Q: What is the target?

A: It is an FeS cluster biogenesis domain-containing protein from Takahashivirus, or possibly one domain of it.

Q: The target's sequence is: MKTTITAEELVQAYKKTGIKPINKVYVNPVINCGCALSVLSINNSNGNLSLSKINAIRDTEELEKIFRDKIGLDPSYNIDAFMDGFDCIMSGKMDTKEWNEGYKCANIVKEEFSINDLSQGV
The starting minibinder, 74 residues long, is: MSEKERLELIGRIKENLGFIINNIKLVAKHEGVNLTEAQIEEAVDLVTKKMLKSGSMRILIADIQEVIEEIKAQ

Structure prediction before any mutation:
């Protein structure tokens, strides 16, 4: 099971799916945007998951279980820390490996896709 | 969620109100709904309550869609 999320695999997932990067939301199907975990999950779903299907799931614990399953994350992987890093939330989780992976992913995705404001998807 | 975590979440929501407002306006525009400034303030309050209940700064656009439908029904 995976203990690391790399910026390279995330960039490839965005390219393969054609979904645009966004943070601070899980998905925005209105503008074809998805967060890192949403796009990785969709990319690994063999067509069984979409932005609209994720948007219909209102339970955040259920979403995290789906993300862990589809990405293949180890049970010890701190999903919340990764997402705080990807959302660029400067919190007490900043010392964790997962926060720093998320933060690195956010910065590299911004560069790769020439995004000025990741929270707006543009 | 602990009281400390709740207070931290409230603080983060306050720091990100512009982001929440912009997403409400985006969804409303897409749905062809004209919200007054008072209705936008109400929508922010309702979305904030959903975020506090879930314990997350991350929202689903479905929650915003639901809030806009609730406001329209008034």
């Amino acid at each position: 099971m995976k203990t690391t999320i790399t910026a390279e695999e995330l960039v490839q997932a965005y390219k393969k799916t054609g979904i645009k990067p966004i943070n601070k939301v899980y998905v925005n199907p209105v503008i074809n945007c998805g967060c890192a975990l949403s796009v990785l999950s969709i990319n690994n779903s063999n067509g069984n998951l979409s932005l609209s299907k994720i948007n219909a799931i209102r339970d955040t614990e259920e979403l995290e279980k789906i993300f862990r399953d589809k990405i293949g994350l180890d049970p010890s992987y701190n999903i919340d820390a990764f997402m705080d890093g990807f959302d660029c939330i400067m919190s007490g989780k900043m010392d964790t490996k997962e926060w720093n992976e998320g933060y690195k992913c956010a910065n590299i995705v911004k560069e790769e896709f020439s995004i000025n404001d990741l929270s707006q998807g543009v | 969620m602990s009281e400390k975590e709740r207070l931290e979440l409230i603080g983060r929501i306050k720091e990100n109100l512009g982001f929440i407002i912009n997403n409400i306006k985006l969804v409303a525009k897409h749905e062809g709904v004209n919200l007054t400034e008072a209705q936008i303030e109400e929508a922010v309050d309702l979305v904030t309550k959903k975020m506090l209940k879930s314990g997350s700064m991350r929202i689903l656009i479905a929650d915003i869609q639901e809030v806009i439908e609730e406001i329209k029904a008034q």
Where do they meet?

A: The site spans the target's loop from N23 to I31, its residues around N55 and R58, an acidic stretch near D84 and D87, and S119 and Q120. The binder faces it with helix 1, helix 3 and the loop before helix 3. All structures and binding effects here are computed predictions, not measurements.

Q: With that design as the template, what affinity change is expected for F19L/R58N?

A: None to speak of. Binder N58 still touches target Y26 but loses arginine's salt bridges to D80, D84 and D87, and L19 loses target V25. New contacts, including a hydrogen bond from binder N23 to target N28, may compensate.

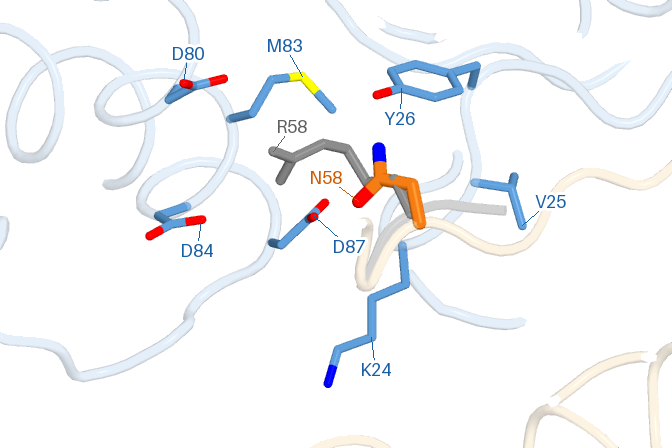
R58N (old side chain gray, new orange) is shown with target residues in blue, including Y26, D84 and D87. The close-ups each come from a single predicted structure, whose polar contacts are dashed; the text follows the consensus of the predictions, so the two can differ.

Q: True or false: F19Y/S56E binds less tightly than the template.

A: False; predicted binding is roughly equal. Binder Y19 adds a hydrogen bond to the target's N23 backbone, and E56 adds one to target Y26, without evident benefit.

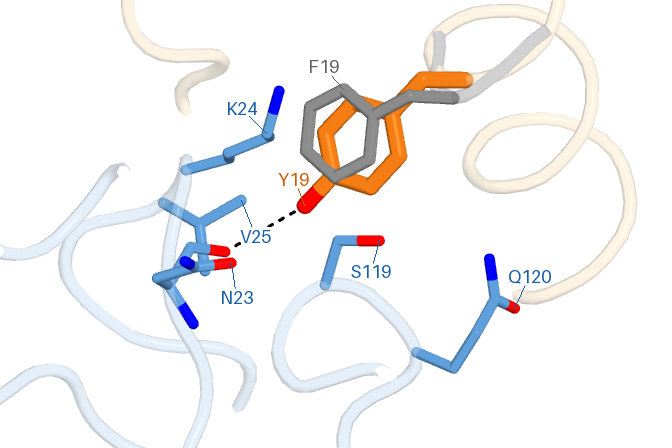
F19Y is shown with target N23, K24, V25 and S119.

Q: Which binds more tightly, S56M/I61R or the template?

A: The template, by a wide predicted margin. Binder I61 rests against target N28 and P29, while S56 only grazes Y26. The mutant cannot be placed reliably, perhaps because a long, charged arginine fits poorly where isoleucine sits.

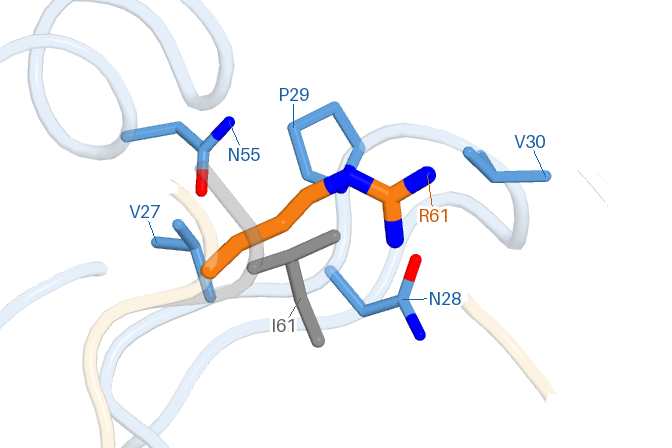
I61R is shown with target N28, P29 and N55.

Q: Is F19Y/I61A harmful or helpful?

A: Very harmful, the prediction suggests, and again no dependable binding arrangement emerges. Since F19Y is tolerated alongside S56E, suspicion falls on alanine being too small to cover target N28 and P29.

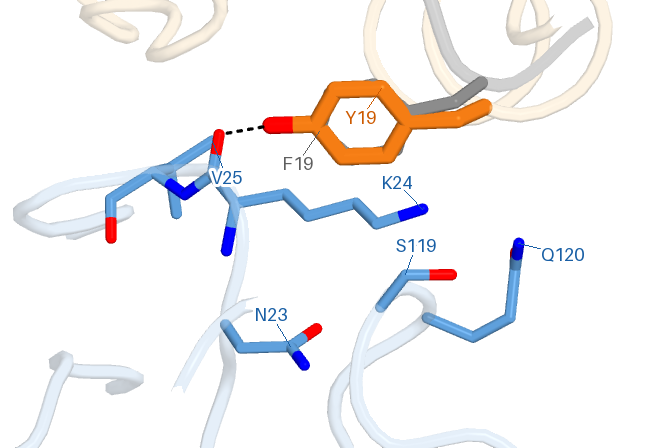
F19Y appears beside target K24, V25 and S119.

Q: How is affinity expected to change with F19N/Q65E?

A: Hardly at all. Binder N19 trades the ring's contacts with target K24, V25 and S119 for a hydrogen bond to Q120. Binder E65, shaped like glutamine, keeps the hydrogen bond to target N55.

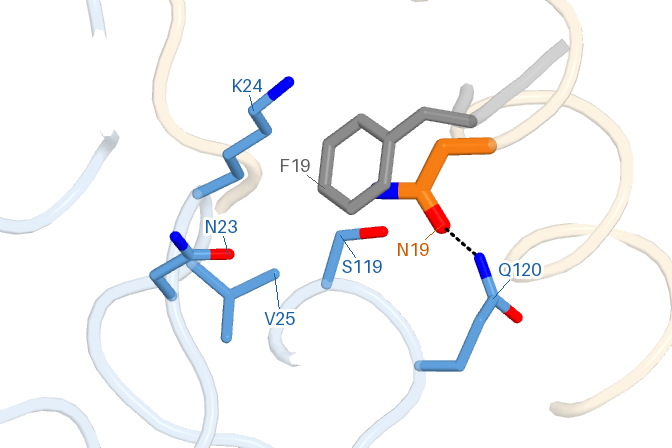
F19N is shown with target K24, V25, S119 and Q120.

Q: True or false: R12Q/M57F weakens binding.

A: False; predicted binding is far tighter, and this mutant becomes the template. The substituted residues do not explain it: Q12 largely loses target I89, and F57, like methionine, only brushes target K24. The binder's loop may settle better, since its R58 gains contact with target V25 and a hydrogen bond between its backbone and that of Y26.

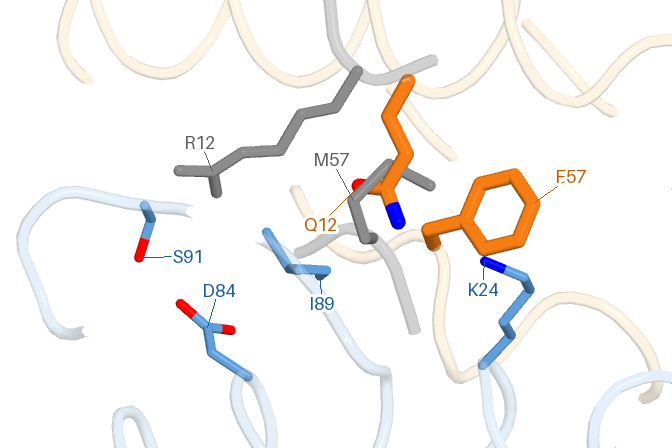
R12Q/M57F is shown with target K24 and I89.

Q: Which binds more tightly, F19T/N23T or the new template?

A: The template is predicted to, by far. The short threonines give up binder F19's packing against target K24, V25 and S119, and binder N23's hydrogen bond to target N28. The backbone bond to target Y26 also disappears.

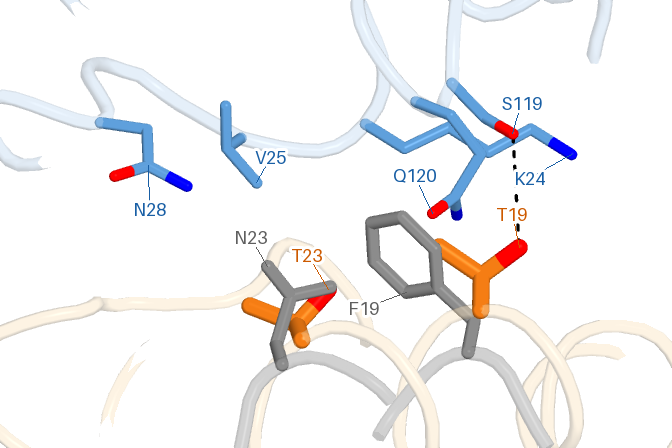
F19T/N23T is shown with target K24, V25, N28 and S119.

Q: Does Q12R/I59N hurt or help?

A: It helps, in the prediction, and becomes the template. Restored binder R12 lies against target I89 again. Binder N59 keeps isoleucine's contact with target Y26 and also reaches target R58, hydrogen bonding to its backbone as a hydrocarbon side chain cannot. Either substitution could contribute.

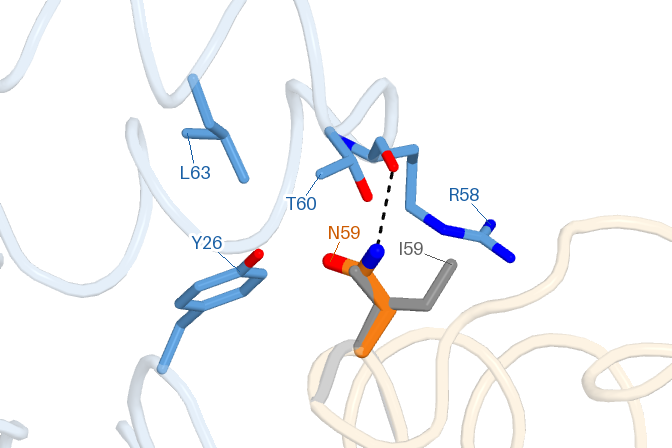
I59N is shown with target Y26, R58 and T60.

Q: What affinity change is expected for R58M/L60M?

A: A decrease. Binder M58 retains the backbone bond to target Y26 but cannot form salt bridges with D84 and D87, while M60 touches target V25 as leucine does. Lost charge pairing may matter, but R58N is tolerated in the earlier setting, so the cause is uncertain.

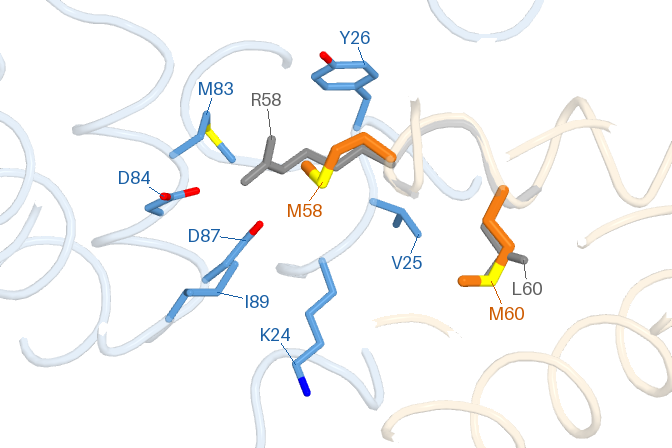
R58M/L60M is shown with target V25, Y26, D84 and D87.

Q: True or false: N59Y/E66D binds less tightly than the template.

A: False; modelled binding is about equal. Binder Y59 stays against target Y26 and R58, with hydrogen bonds now going to T60. Binder D66 is shorter than glutamate but preserves the salt bridge to target R58.

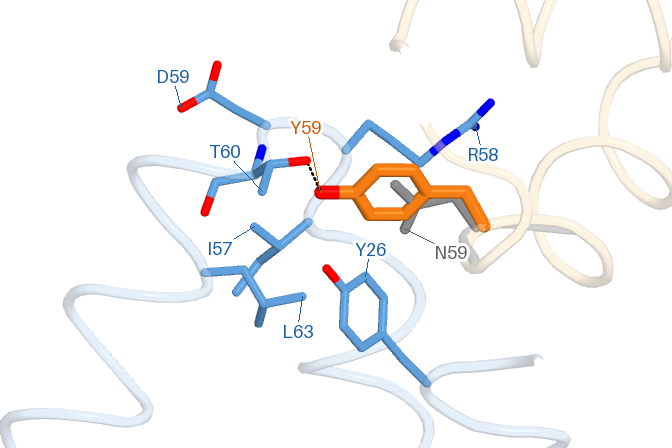
N59Y is shown with target Y26, R58 and T60.

Q: Which holds the target more tightly, L26Q/D63F or the template?

A: Neither; their predictions look equivalent. Binder Q26 keeps target I31 and exchanges contact with V30 for a hydrogen bond to N28. Binder F63 gives up the salt bridge to target R58, suggesting that this pairing is dispensable.

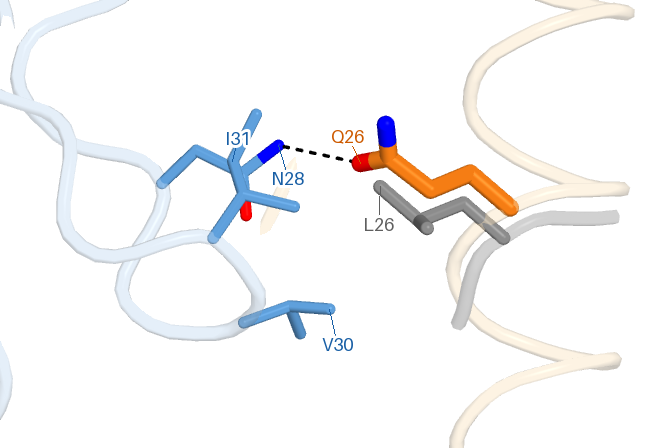
L26Q is shown with target N28, V30 and I31.

Q: Is L60F/E66S harmful or helpful?

A: Strongly harmful, as modelled. Binder F60 still touches target V25, but short, neutral S66 loses the salt bridge to target R58. That loss is a plausible cause, though the ring's bulk may also count.

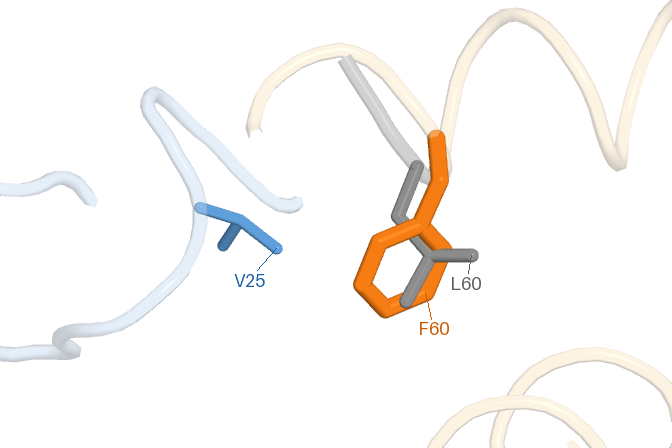
L60F is shown with target V25.

Q: What is A62K/Q65E expected to do to affinity?

A: Very little. Both binder positions keep their hydrogen bonds to target N55. Position 62 bonds through its backbone, which may explain why lysine can replace alanine, lying along target N55 and R58.

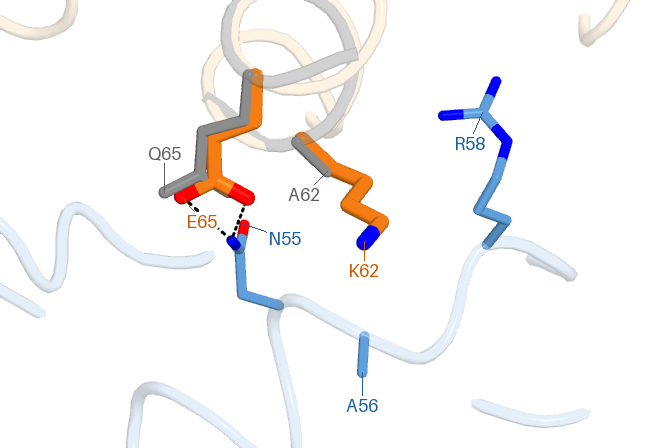
A62K/Q65E is shown with target N55, A56 and R58.

Q: True or false: N59F/L60F loosens binding.

A: True; predicted binding is far weaker. Binder F59 leaves target Y26 and R58 for V25, while F60 moves from target V25 to Y26, N55, R58 and L63. The backbone bond from binder R58 to target Y26 is lost, suggesting that the adjacent rings rearrange the loop.

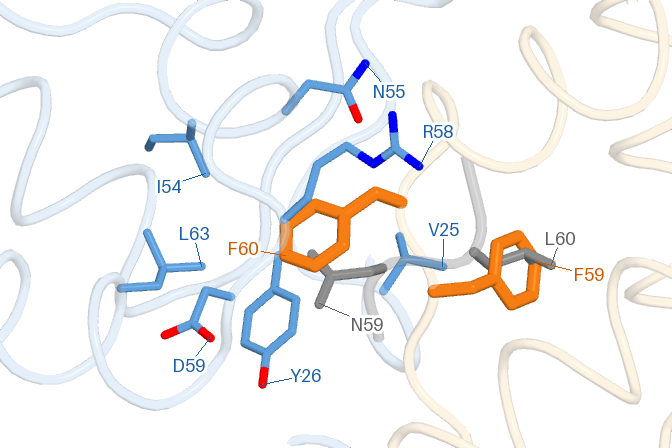
N59F/L60F is shown with target V25, Y26, N55, R58 and L63.

Q: Between L26K/N59D and the template, which binds more tightly?

A: Neither, by prediction. Binder D59 forms a salt bridge with target R58 but loses Y26, and K26 swaps nonpolar contacts with target V30 and I31 for a hydrogen bond to Q120. Gains and losses may cancel.

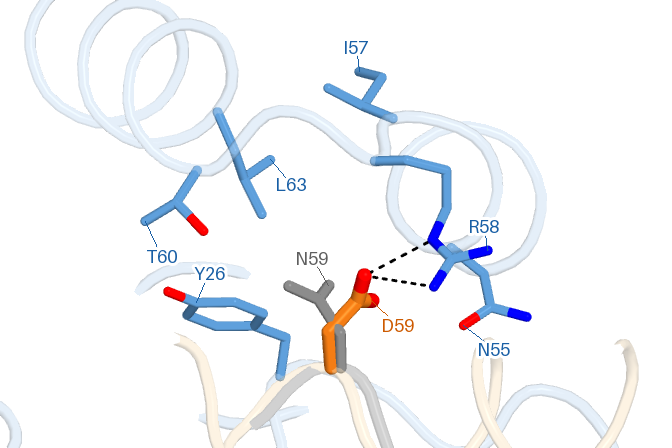
N59D is shown with target Y26, R58 and T60.

Q: Does N16D/N59E hurt or help?

A: Neither, the prediction suggests. Binder D16 and E59 form salt bridges with target K24 and R58, respectively. The asparagines already hydrogen bond to those residues, and charged groups are costly to pull from water, so the net gain may be negligible.

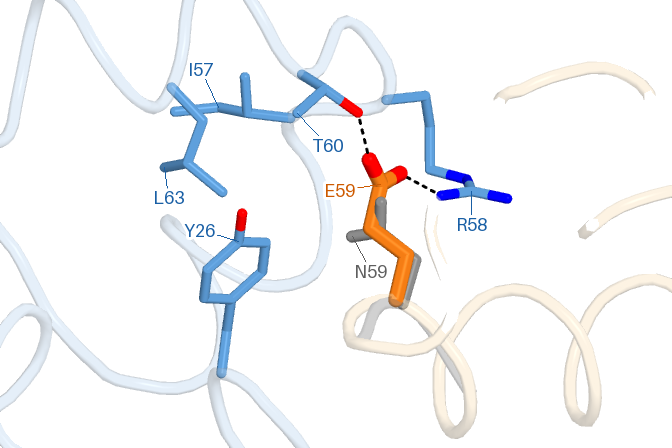
N59E is shown with target Y26, R58 and T60.

Q: What affinity change is expected for L26V/L60Q?

A: Essentially none. The smaller binder V26 nearly loses target V30 and I31, while Q60 maintains contact with target V25. Neither position seems to require leucine.

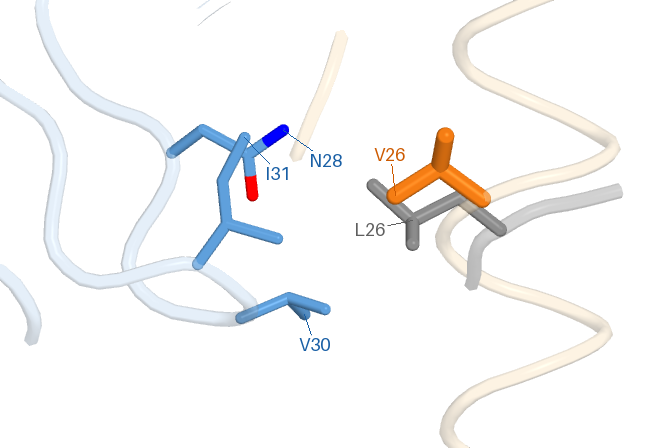
L26V is shown with target N28, V30 and I31.

Q: True or false: V27E/E66K binds less tightly than the template.

A: True, and the predicted loss is large. Binder K66 puts a positive charge beside target R58, probably turning attraction into repulsion. Binder E27, like valine, scarcely reaches target V30, but neighboring L26 loses its packing there, so both substitutions may contribute.

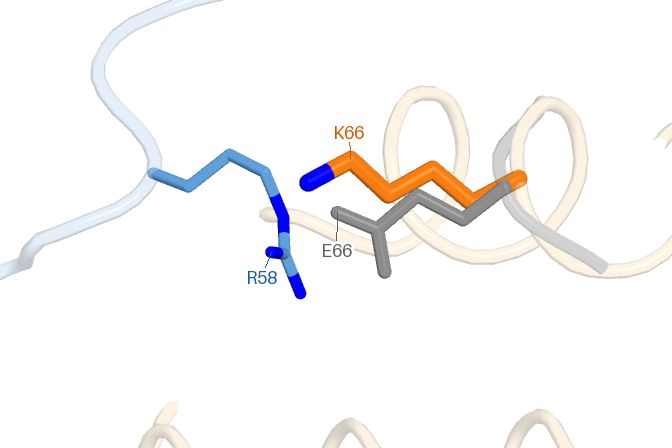
E66K is shown with target R58.

Q: Which binds more tightly, F19Y/D63R or the template?

A: Neither; they are predicted to be alike. Binder Y19 stays against target K24 and hydrogen bonds to the S119 backbone. Binder R63 replaces a salt bridge with a like charge near target R58, so charge seems less important here than at binder position 66.

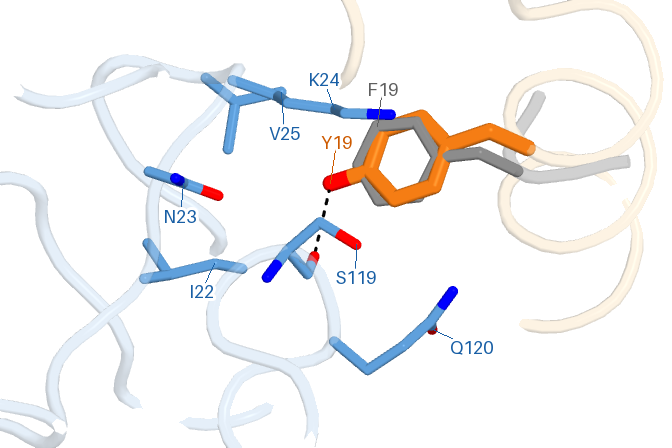
F19Y is shown with target K24, S119 and Q120.

Q: Which design comes out best overall?

A: The template reached through R12Q/M57F and then Q12R/I59N. Position 12 reverts, leaving M57F/I59N, which has a confidently modelled interface and is predicted to bind far better than the start.

Its sequence is: MSEKERLELIGRIKENLGFIINNIKLVAKHEGVNLTEAQIEEAVDLVTKKMLKSGSFRNLIADIQEVIEEIKAQ

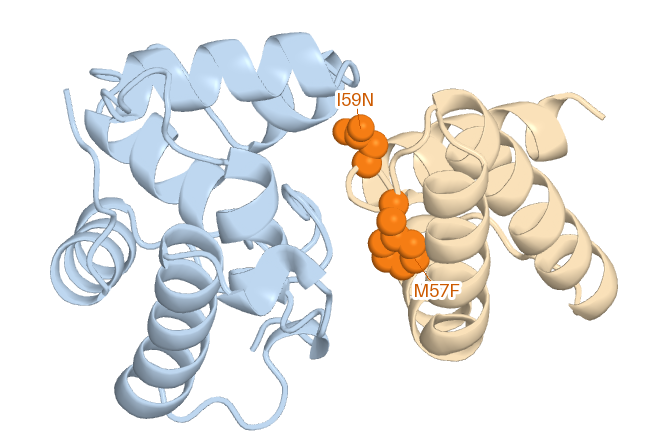
The final complex shows the target in pale blue and the binder in pale orange, with M57F/I59N as orange spheres.

Q: What does this target want from a binder?

A: The predictions favor a binder loop whose backbone pairs with target Y26, carrying F57, an R58 that reaches target D84 and D87, and a hydrogen-bonding side chain at 59, where asparagine, tyrosine, aspartate and glutamate all serve. On helix 3, they favor nonpolar I61 against target N28, hydrogen bonds from 62 and 65 to target N55, and an acid at 66 facing target R58. On helix 1, R12 meets target I89, and position 19 can either pack or hydrogen bond near target S119. Binder positions 26 and 63 are permissive.

The predictions disfavor arginine or alanine at binder position 61, phenylalanine at 60, serine or lysine at 66, and the pairs F19T/N23T and R58M/L60M. Because every mutant carries two substitutions, these single-position preferences remain inferences.